# Mutating a minibinder against the flagellar chaperone FliS

The binder covers a largely helical surface of FliS, a flagellar secretion chaperone from Halanaerobiales, where a hydrophobic patch is bordered by polar and charged side chains. The 92-residue minibinder meets it mainly with the first two of its three helices.

Target sequence: MTNNPYQKYKNTQVETASQEKLLLMLYDGAIKFLKQAIKGVEENDYEAANNYLVRTQDIIHELMATLDMEKGGEIARNLESLYDYMNRRLIEANVNKDIEPMEEVRDMLAELRETWQEAIKKVKQNKADQPSKDETNKRPQNLSGGINIEG

Starting binder: SKKKKKKLQKKLLKLLVAIIDKFNELVDNDDIDDEEFRQILKYIRTFYRILKIYADGEEPDVPGLADNFPPDLREEVKEILEDIREEAKEKQ

Computed backbone of the complex, before any changes:
Amino acid sequence: MTNNPYQKYKNTQVETASQEKLLLMLYDGAIKFLKQAIKGVEENDYEAANNYLVRTQDIIHELMATLDMEKGGEIARNLESLYDYMNRRLIEANVNKDIEPMEEVRDMLAELRETWQEAIKKVKQNKADQPSKDETNKRPQNLSGGINIEG
Amino acid sequence: SKKKKKKLQKKLLKLLVAIIDKFNELVDNDDIDDEEFRQILKYIRTFYRILKIYADGEEPDVPGLADNFPPDLREEVKEILEDIREEAKEKQ
């Protein structure tokens, strides 16, 4: 056996950093598409609105698919329910061409994006302050694109 | 070896950057094809799988993971998967 605990720790660090970047990228894409869908409805371009809503939902489905339901516990279940709610609201919005549910989901995605970004910033600050002890005690949890938040 | 493991990390980060660049190009393009957009989401999903195999120190045993990527990335993905397999065998 030549793959030691230090190497596994390093591999997990690469995984976590990559997942954080992909997670924020997915949120930013979903928010941008949803803004374009709202604009489409405002301009009576319902074909464009439909296309942007479908793309938004595709991103939300990807976020749901990356939840670690085994290791994420209550947080993963709550996020799954929230993403499912978002998708149901966007289906309703598309059928009715109603901007209000689109704005609701946009604001929810923006809040979640800020929450993830702040959690990532806190973890990096804590790691810089105490780099020698954090490698051994808890296994990182891969939630919603891989951001590890310890409650 | 240490040099070989650092090269693997660099390959993974290069693949990540390529995926991010493709995604951002598609998001900024008003005329994207829905099939092209769904394909980039498939690349992201497959990359998450590769990251998990890498982080867990496991051998890749799912055939065809590289085939999920566009032709210009397939050789690089095959090299990454083989490097992951070699690293996992050193653990055994």

All structures and outcomes here are computed predictions that only experiments could confirm. Each step mutates the parent sequence, meaning the best design so far. Mutated residues belong to the binder, and the partners they contact belong to the target.

## Methionine in place of Ile20

Ile20, in the first helix, rests against target Met25. What does a longer, more flexible side chain do here?

The calculation favors it, and the mutation joins the parent sequence. Met20 reaches target Lys21 and Leu22 as well as Met25, suggesting that an unbranched chain follows this surface better.

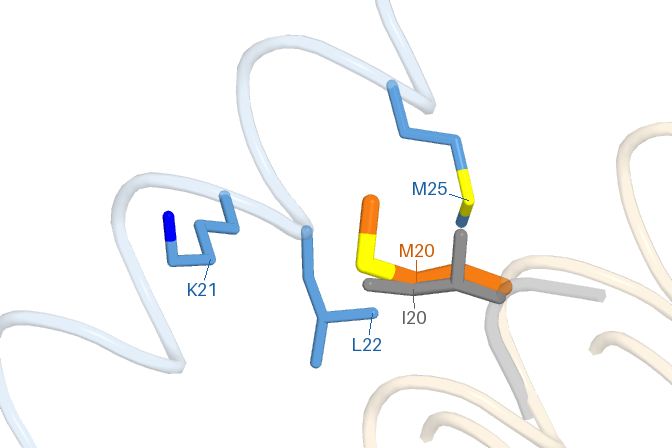
Methionine in place of Ile20 near target Lys21, Leu22 and Met25, with the old side chain gray, the new one orange and target residues blue. Only one of the repeated predictions is pictured each time, with dashes for its possible hydrogen bonds; the discussion ignores those that don't recur across predictions.

## Leucine in place of Lys5

Early in the first helix, Lys5 lies against target Gln7. How does leucine compare?

It is disfavored by the calculation. Leu5 still meets Gln7, but binder Glu87 loses its hydrogen bond to target Asn11, which may outweigh new contacts with target Thr2 and Lys8.

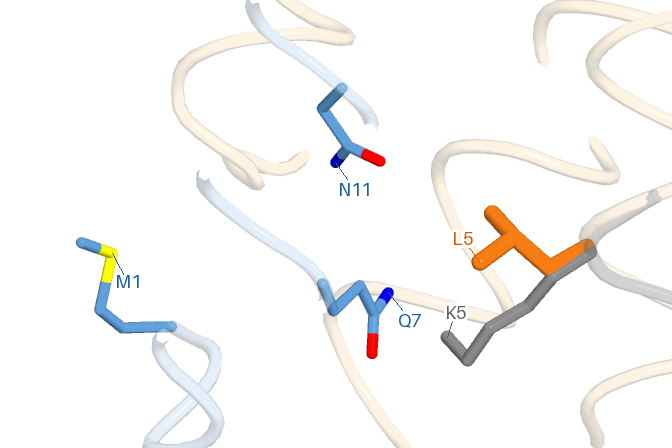
Leucine in place of Lys5, with target Met1, Gln7 and Asn11.

## Valine in place of Ala55

Ala55, in the second helix, touches target Glu15. What follows from enlarging it?

The calculation strongly disfavors valine. The Glu15 contact persists, but neighboring binder Tyr54 loses its backbone hydrogen bond to target Asn11, so the branched side chain probably crowds a close fit.

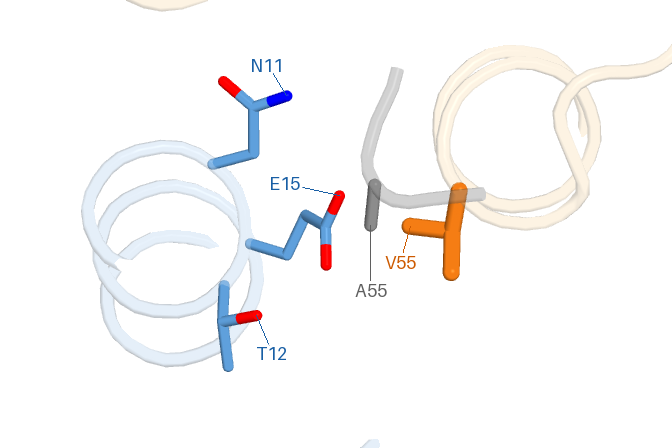
Valine in place of Ala55, with target Asn11, Thr12 and Glu15.

## Threonine in place of Val27, histidine in place of Asp30 and Arg45, isoleucine in place of Phe47

Val27 covers target Gly29, Lys32 and Phe33, Asp30 hydrogen-bonds to Tyr52, Arg45 forms a salt bridge with Glu62, and Phe47 touches Leu22. How does this combination fare?

It is strongly disfavored. Thr27 retains only Phe33, and His45 trades the salt bridge for a hydrogen bond, while His30 and Ile47 keep their partners. Reduced packing and charge pairing may both contribute.

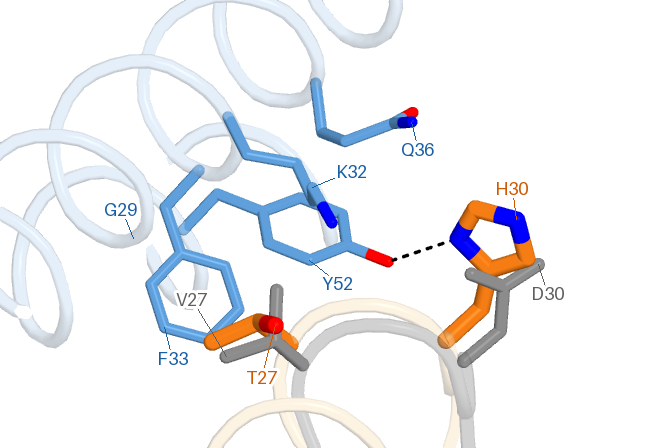
Threonine in place of Val27 and histidine in place of Asp30, with target Lys32, Phe33 and Tyr52.

## Arginine in place of Lys2, leucine in place of Ile32, tryptophan in place of Tyr48, threonine in place of Asp56

Lys2 has no steady partner, Ile32 makes a backbone hydrogen bond to target Arg55, Tyr48 touches Gln19, Leu22 and Thr66, and Asp56 grazes Lys8. What is their joint effect when mutated?

The calculation disfavors this step by a wide margin. Trp48 adds target Ile147 and Leu32 adds Tyr52, but the backbone bond to Arg55 disappears, one possible cost. Arg2 and Thr56 make no lasting contact.

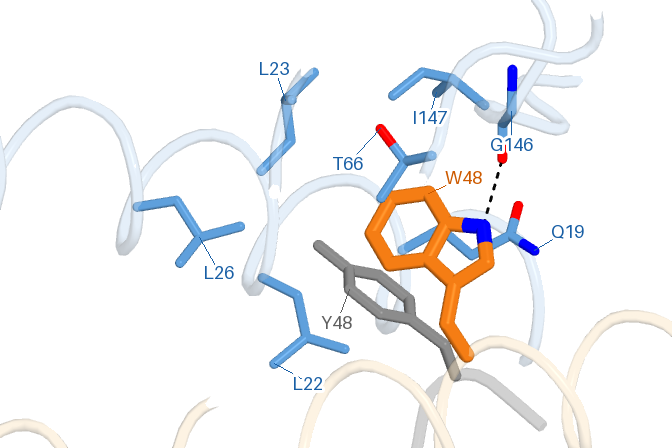
Tryptophan in place of Tyr48, with target Gln19, Leu22, Thr66 and Ile147.

## Valine in place of Ile32

Loop residue Ile32 leans on target Arg55 and shares a backbone hydrogen bond with it. Does shortening the side chain matter?

The calculation is essentially indifferent, and the parent sequence stays. Valine preserves both interactions, so the extra carbon appears dispensable.

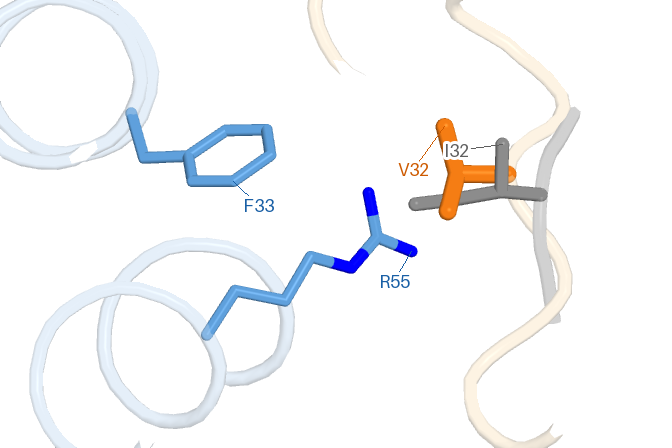
Valine in place of Ile32, with target Phe33 and Arg55.

## Serine in place of Asp33

Asp33, in the same loop, has no stable target contact. What happens with serine?

The mutation is disfavored. Ser33 only brushes target Arg55, and the contacts do not explain the result.

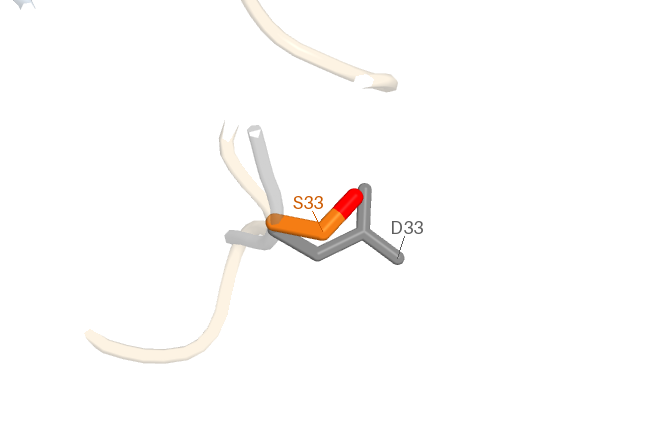
Serine in place of Asp33, with no target residue near enough to draw.

## Phenylalanine in place of Asp34

In this parent sequence, Asp34 at the start of the second helix only grazes target Arg55. How does an aromatic ring fare?

The calculation disfavors it. Phe34 lies against target Asn51 and Arg55, but that packing may not repay the loss of a negative charge near arginine.

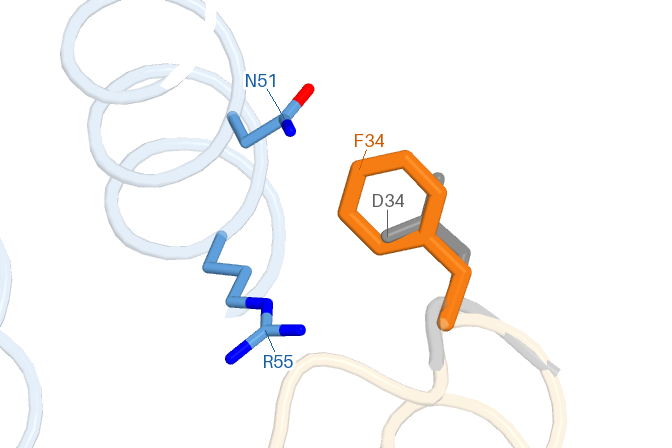
Phenylalanine in place of Asp34, with target Asn51 and Arg55.

## Isoleucine in place of Leu12, valine in place of Ile32, serine in place of Tyr48, phenylalanine in place of Ile53

Leu12 skims target Val14, Ile32 holds Arg55, Tyr48 touches Gln19, Leu22 and Thr66, and Ile53 has no steady partner. Which way does this step go?

It is favored by the calculation, and all four mutations are carried forward. Ser48 hydrogen-bonds to target Gln19, while the other three positions behave as before. Binder Ile44 gains contact with target Leu22 and Met25, perhaps because serine lets the second helix settle closer, though no single mutation can be credited.

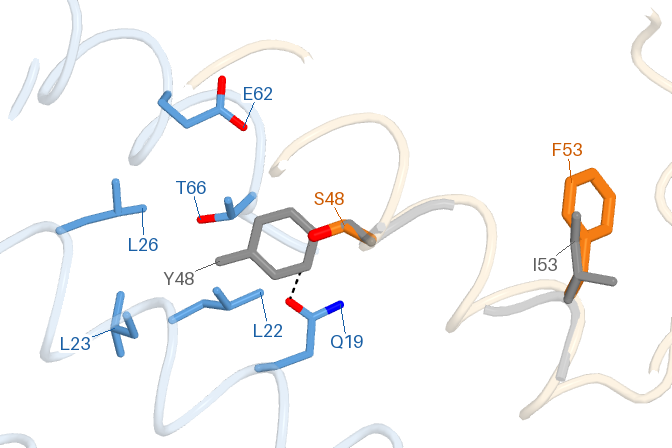
Serine in place of Tyr48 and phenylalanine in place of Ile53, with target Gln19, Leu22 and Thr66.

## Glutamine in place of Arg38, lysine in place of Ile44, arginine in place of Phe47, valine in place of Asp56

Along the second helix, Arg38 pairs with target Asp58, Ile44 touches Leu22 and Met25, Phe47 also meets Leu22, and Asp56 grazes Lys8. What does redistributing the charges do?

The result is strongly disfavored, and the binder cannot be placed reliably on the target. Putting charges against the hydrophobic patch while removing a salt bridge is a plausible cause.

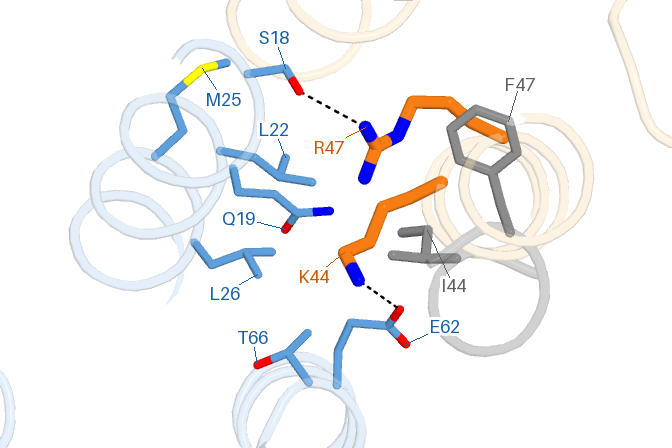
Lysine in place of Ile44 and arginine in place of Phe47, with target Leu22, Met25 and Leu26.

## Threonine in place of Phe23, phenylalanine in place of Val27, asparagine in place of Leu51, arginine in place of Ala55

Phe23 covers target Met25, Leu26, Gly29 and Ile59, beside Val27 on Gly29, Lys32 and Phe33. Leu51 touches Glu15, Ser18 and Gln19, and Ala55 meets Glu15. How is this rearrangement received?

The calculation heavily disfavors it. The binder shifts, with Thr23 keeping only Met25 and Asn51 making faint contact. Phe27 reaches target Ile59 and binder Arg55 pairs with target Asp68, apparently too little to replace the lost packing.

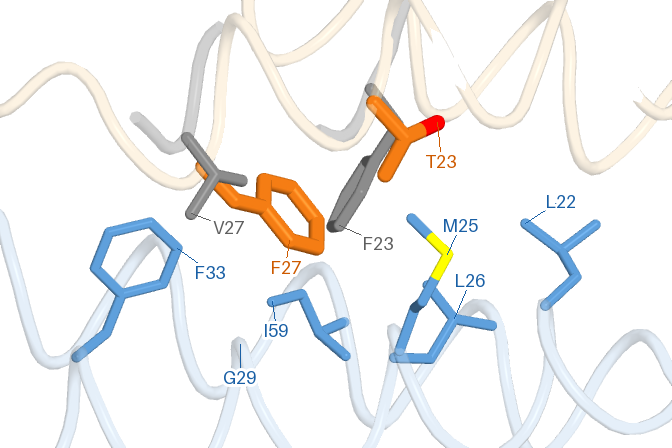
Phenylalanine in place of Val27 and threonine in place of Phe23 near target Met25, Phe33 and Ile59, with the old binder overlaid on the new pose.

## Phenylalanine in place of Asp30

Loop residue Asp30 hydrogen-bonds to target Tyr52. What if it offers a ring instead?

Phenylalanine is strongly disfavored. It meets target Gln36 and Tyr52, but distant contacts with target Ser18 and Asn11 are lost, hinting that its bulk disturbs how the binder sits.

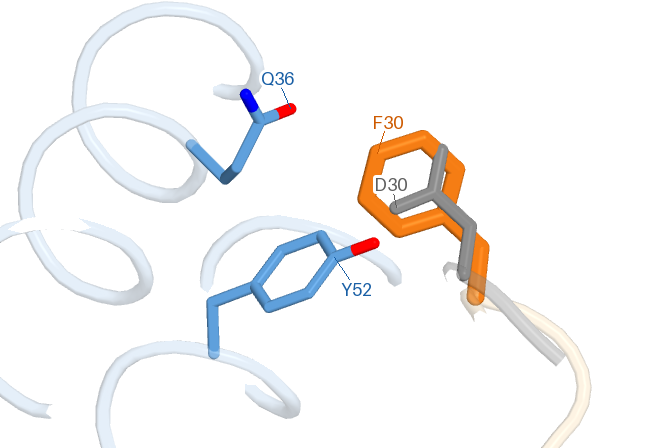
Phenylalanine in place of Asp30, with target Gln36 and Tyr52.

## Proline in place of Asp30

How does proline compare with the same aspartate and its bond to target Tyr52?

It is neither favored nor disfavored, so Asp30 stays. Pro30 merely brushes target Tyr52 and Arg55, which suggests the hydrogen bond is not essential.

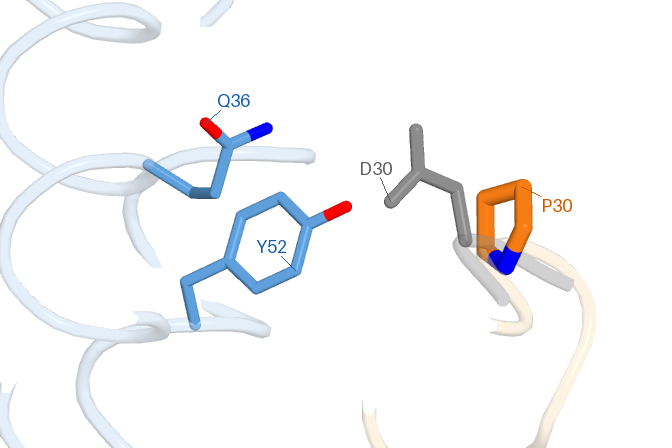
Proline in place of Asp30, with target Gln36 and Tyr52.

## Phenylalanine in place of Ile12, asparagine in place of Met20, arginine in place of Phe47, alanine in place of Tyr54

Ile12 skims target Val14, Met20 touches Lys21 and Met25, Phe47 meets Leu22, and Tyr54 rests on Val14 while hydrogen-bonding to Asn11. What comes of changing all four?

The calculation strongly disfavors the set and finds no dependable binding arrangement. Removing several nonpolar contacts at once is a likely reason.

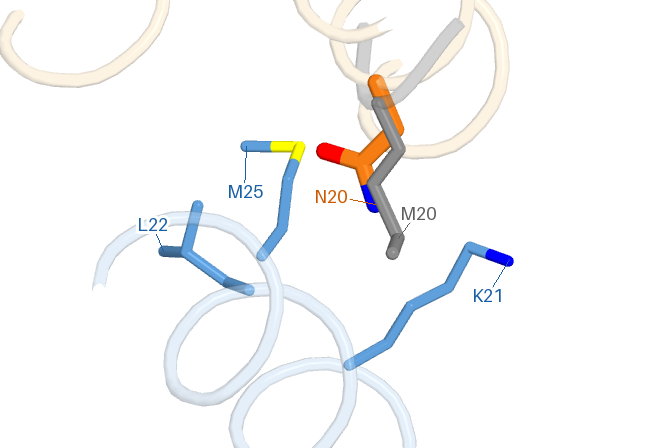
Asparagine in place of Met20, with target Lys21, Leu22 and Met25.

## Valine in place of Asn24, glutamine in place of Val27 and Glu87, aspartate in place of Val32

Asn24 touches target Met25, Val27 covers Gly29, Lys32 and Phe33, Val32 holds Arg55, and third-helix Glu87 meets Gln7 and Asn11. Where does this step land?

It is sharply disfavored. Val24 loses its contact, Gln27 leaves Gly29, and Gln87 only grazes its partners. Asp32 hydrogen-bonds to target Asn51 but approaches Glu47, so repulsion may add to these losses.

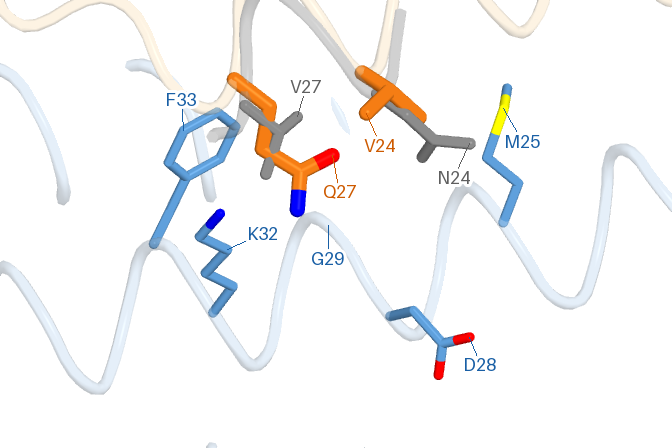
Glutamine in place of Val27 and valine in place of Asn24, with target Met25, Gly29, Lys32 and Phe33.

## Lysine in place of Met20, leucine in place of Ile44, aspartate in place of Leu51, valine in place of Lys91

Met20 touches target Lys21 and Met25, Ile44 covers Leu22 and Met25, Leu51 meets Glu15, Ser18 and Gln19, and Lys91 skims Thr2 and Asn3. How do the replacements compare?

They are strongly disfavored by the calculation. Asp51 hydrogen-bonds to target Thr16, Ser18 and Gln19, and Leu44 keeps its partners, but Lys20 retains only Met25 and Val91 has none. The new bonds may not offset stripping water from charged groups.

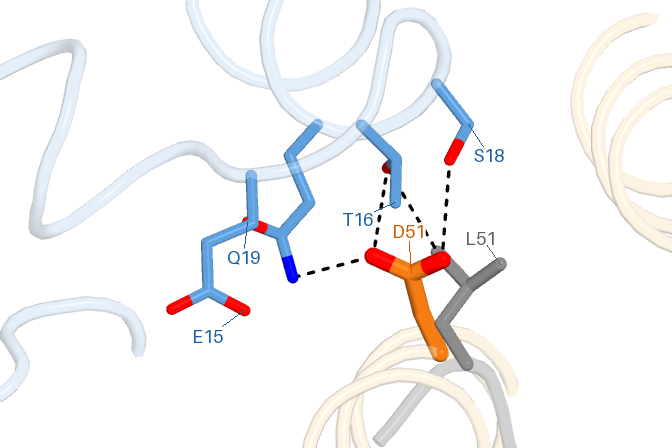
Aspartate in place of Leu51, with target Glu15, Thr16, Ser18 and Gln19.

## Valine in place of Asp30, asparagine in place of Arg45, glutamine in place of Tyr54, alanine in place of Lys91

Asp30 bonds to target Tyr52, Arg45 pairs with Glu62, Tyr54 engages Asn11 and Val14, and Lys91 brushes Thr2 and Asn3. What do these uncharged substitutes do?

The calculation disfavors them markedly. Asn45 hydrogen-bonds to Glu62 without a salt bridge, Gln54 keeps Asn11 but loses Val14, Val30 makes only light contact, and Ala91 changes little. Several modest losses may add up.

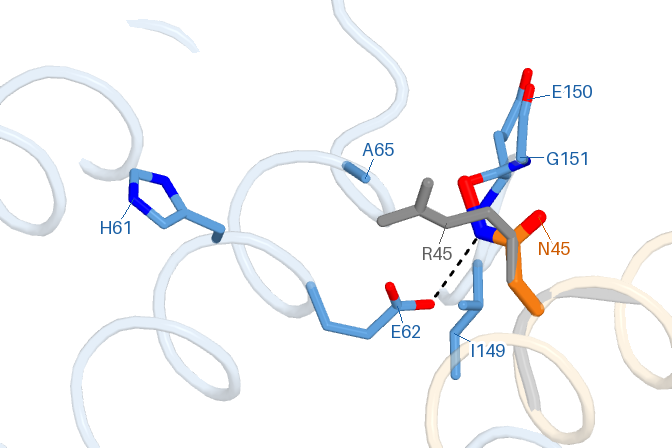
Asparagine in place of Arg45, with target His61, Glu62 and Ala65.

## Glutamate in place of Val32

Val32 has both packing and a backbone hydrogen bond with target Arg55. Does a negative charge change things?

The calculation shows no real preference, and valine stays. Glu32 forms no salt bridge but keeps the backbone bond, which may matter more than side-chain packing here.

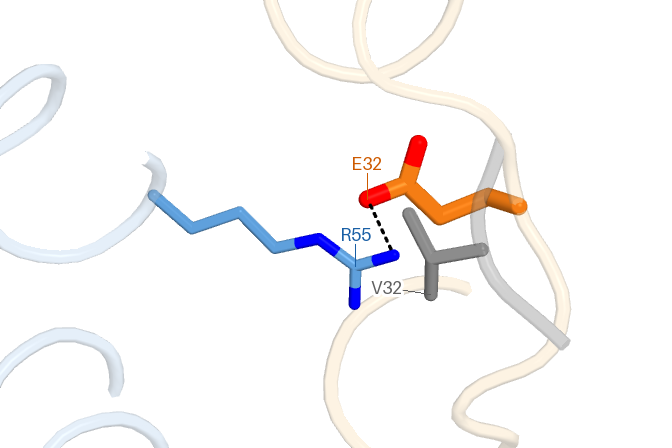
Glutamate in place of Val32, with target Arg55.

## The resulting design and what FliS asks of a binder

The best design overall: SKKKKKKLQKKILKLLVAIMDKFNELVDNDDVDDEEFRQILKYIRTFSRILKFYADGEEPDVPGLADNFPPDLREEVKEILEDIREEAKEKQ

It carries isoleucine in place of Leu12, methionine in place of Ile20, valine in place of Ile32, serine in place of Tyr48 and phenylalanine in place of Ile53. The calculation strongly favors it over the start and models its interface with confidence.

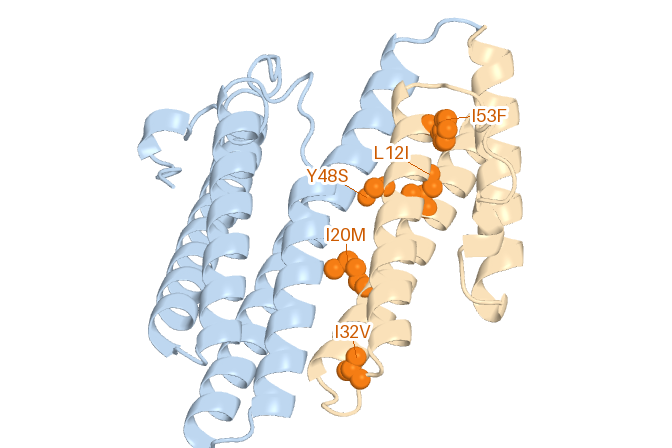
The final complex, with the target pale blue, the binder pale orange and side chains that differ from the start as orange spheres.

The predictions favor a nonpolar center, with binder Leu16, Met20, Phe23, Val27, Phe37, Ile44 and Phe47 covering the patch around target Leu22, Met25 and Phe33. At its rim, binder Asp28, Asp34, Arg38 and Arg45 pair with target Lys32, Arg55, Asp58 and Glu62, respectively, and binder position 32 keeps a backbone bond to target Arg55. Farther along the second helix, the favored arrangement has a small polar Ser48, a nonpolar Leu51, an aromatic Tyr54 and a compact Ala55.

Single mutations argue against phenylalanine at binder positions 30 and 34, valine at 55, leucine at 5 and serine at 33. Combined mutations suggest, less directly, avoiding charges at 20, 44, 47 and 51. A new contact is a poor guide to predicted binding when it comes at the expense of established ones.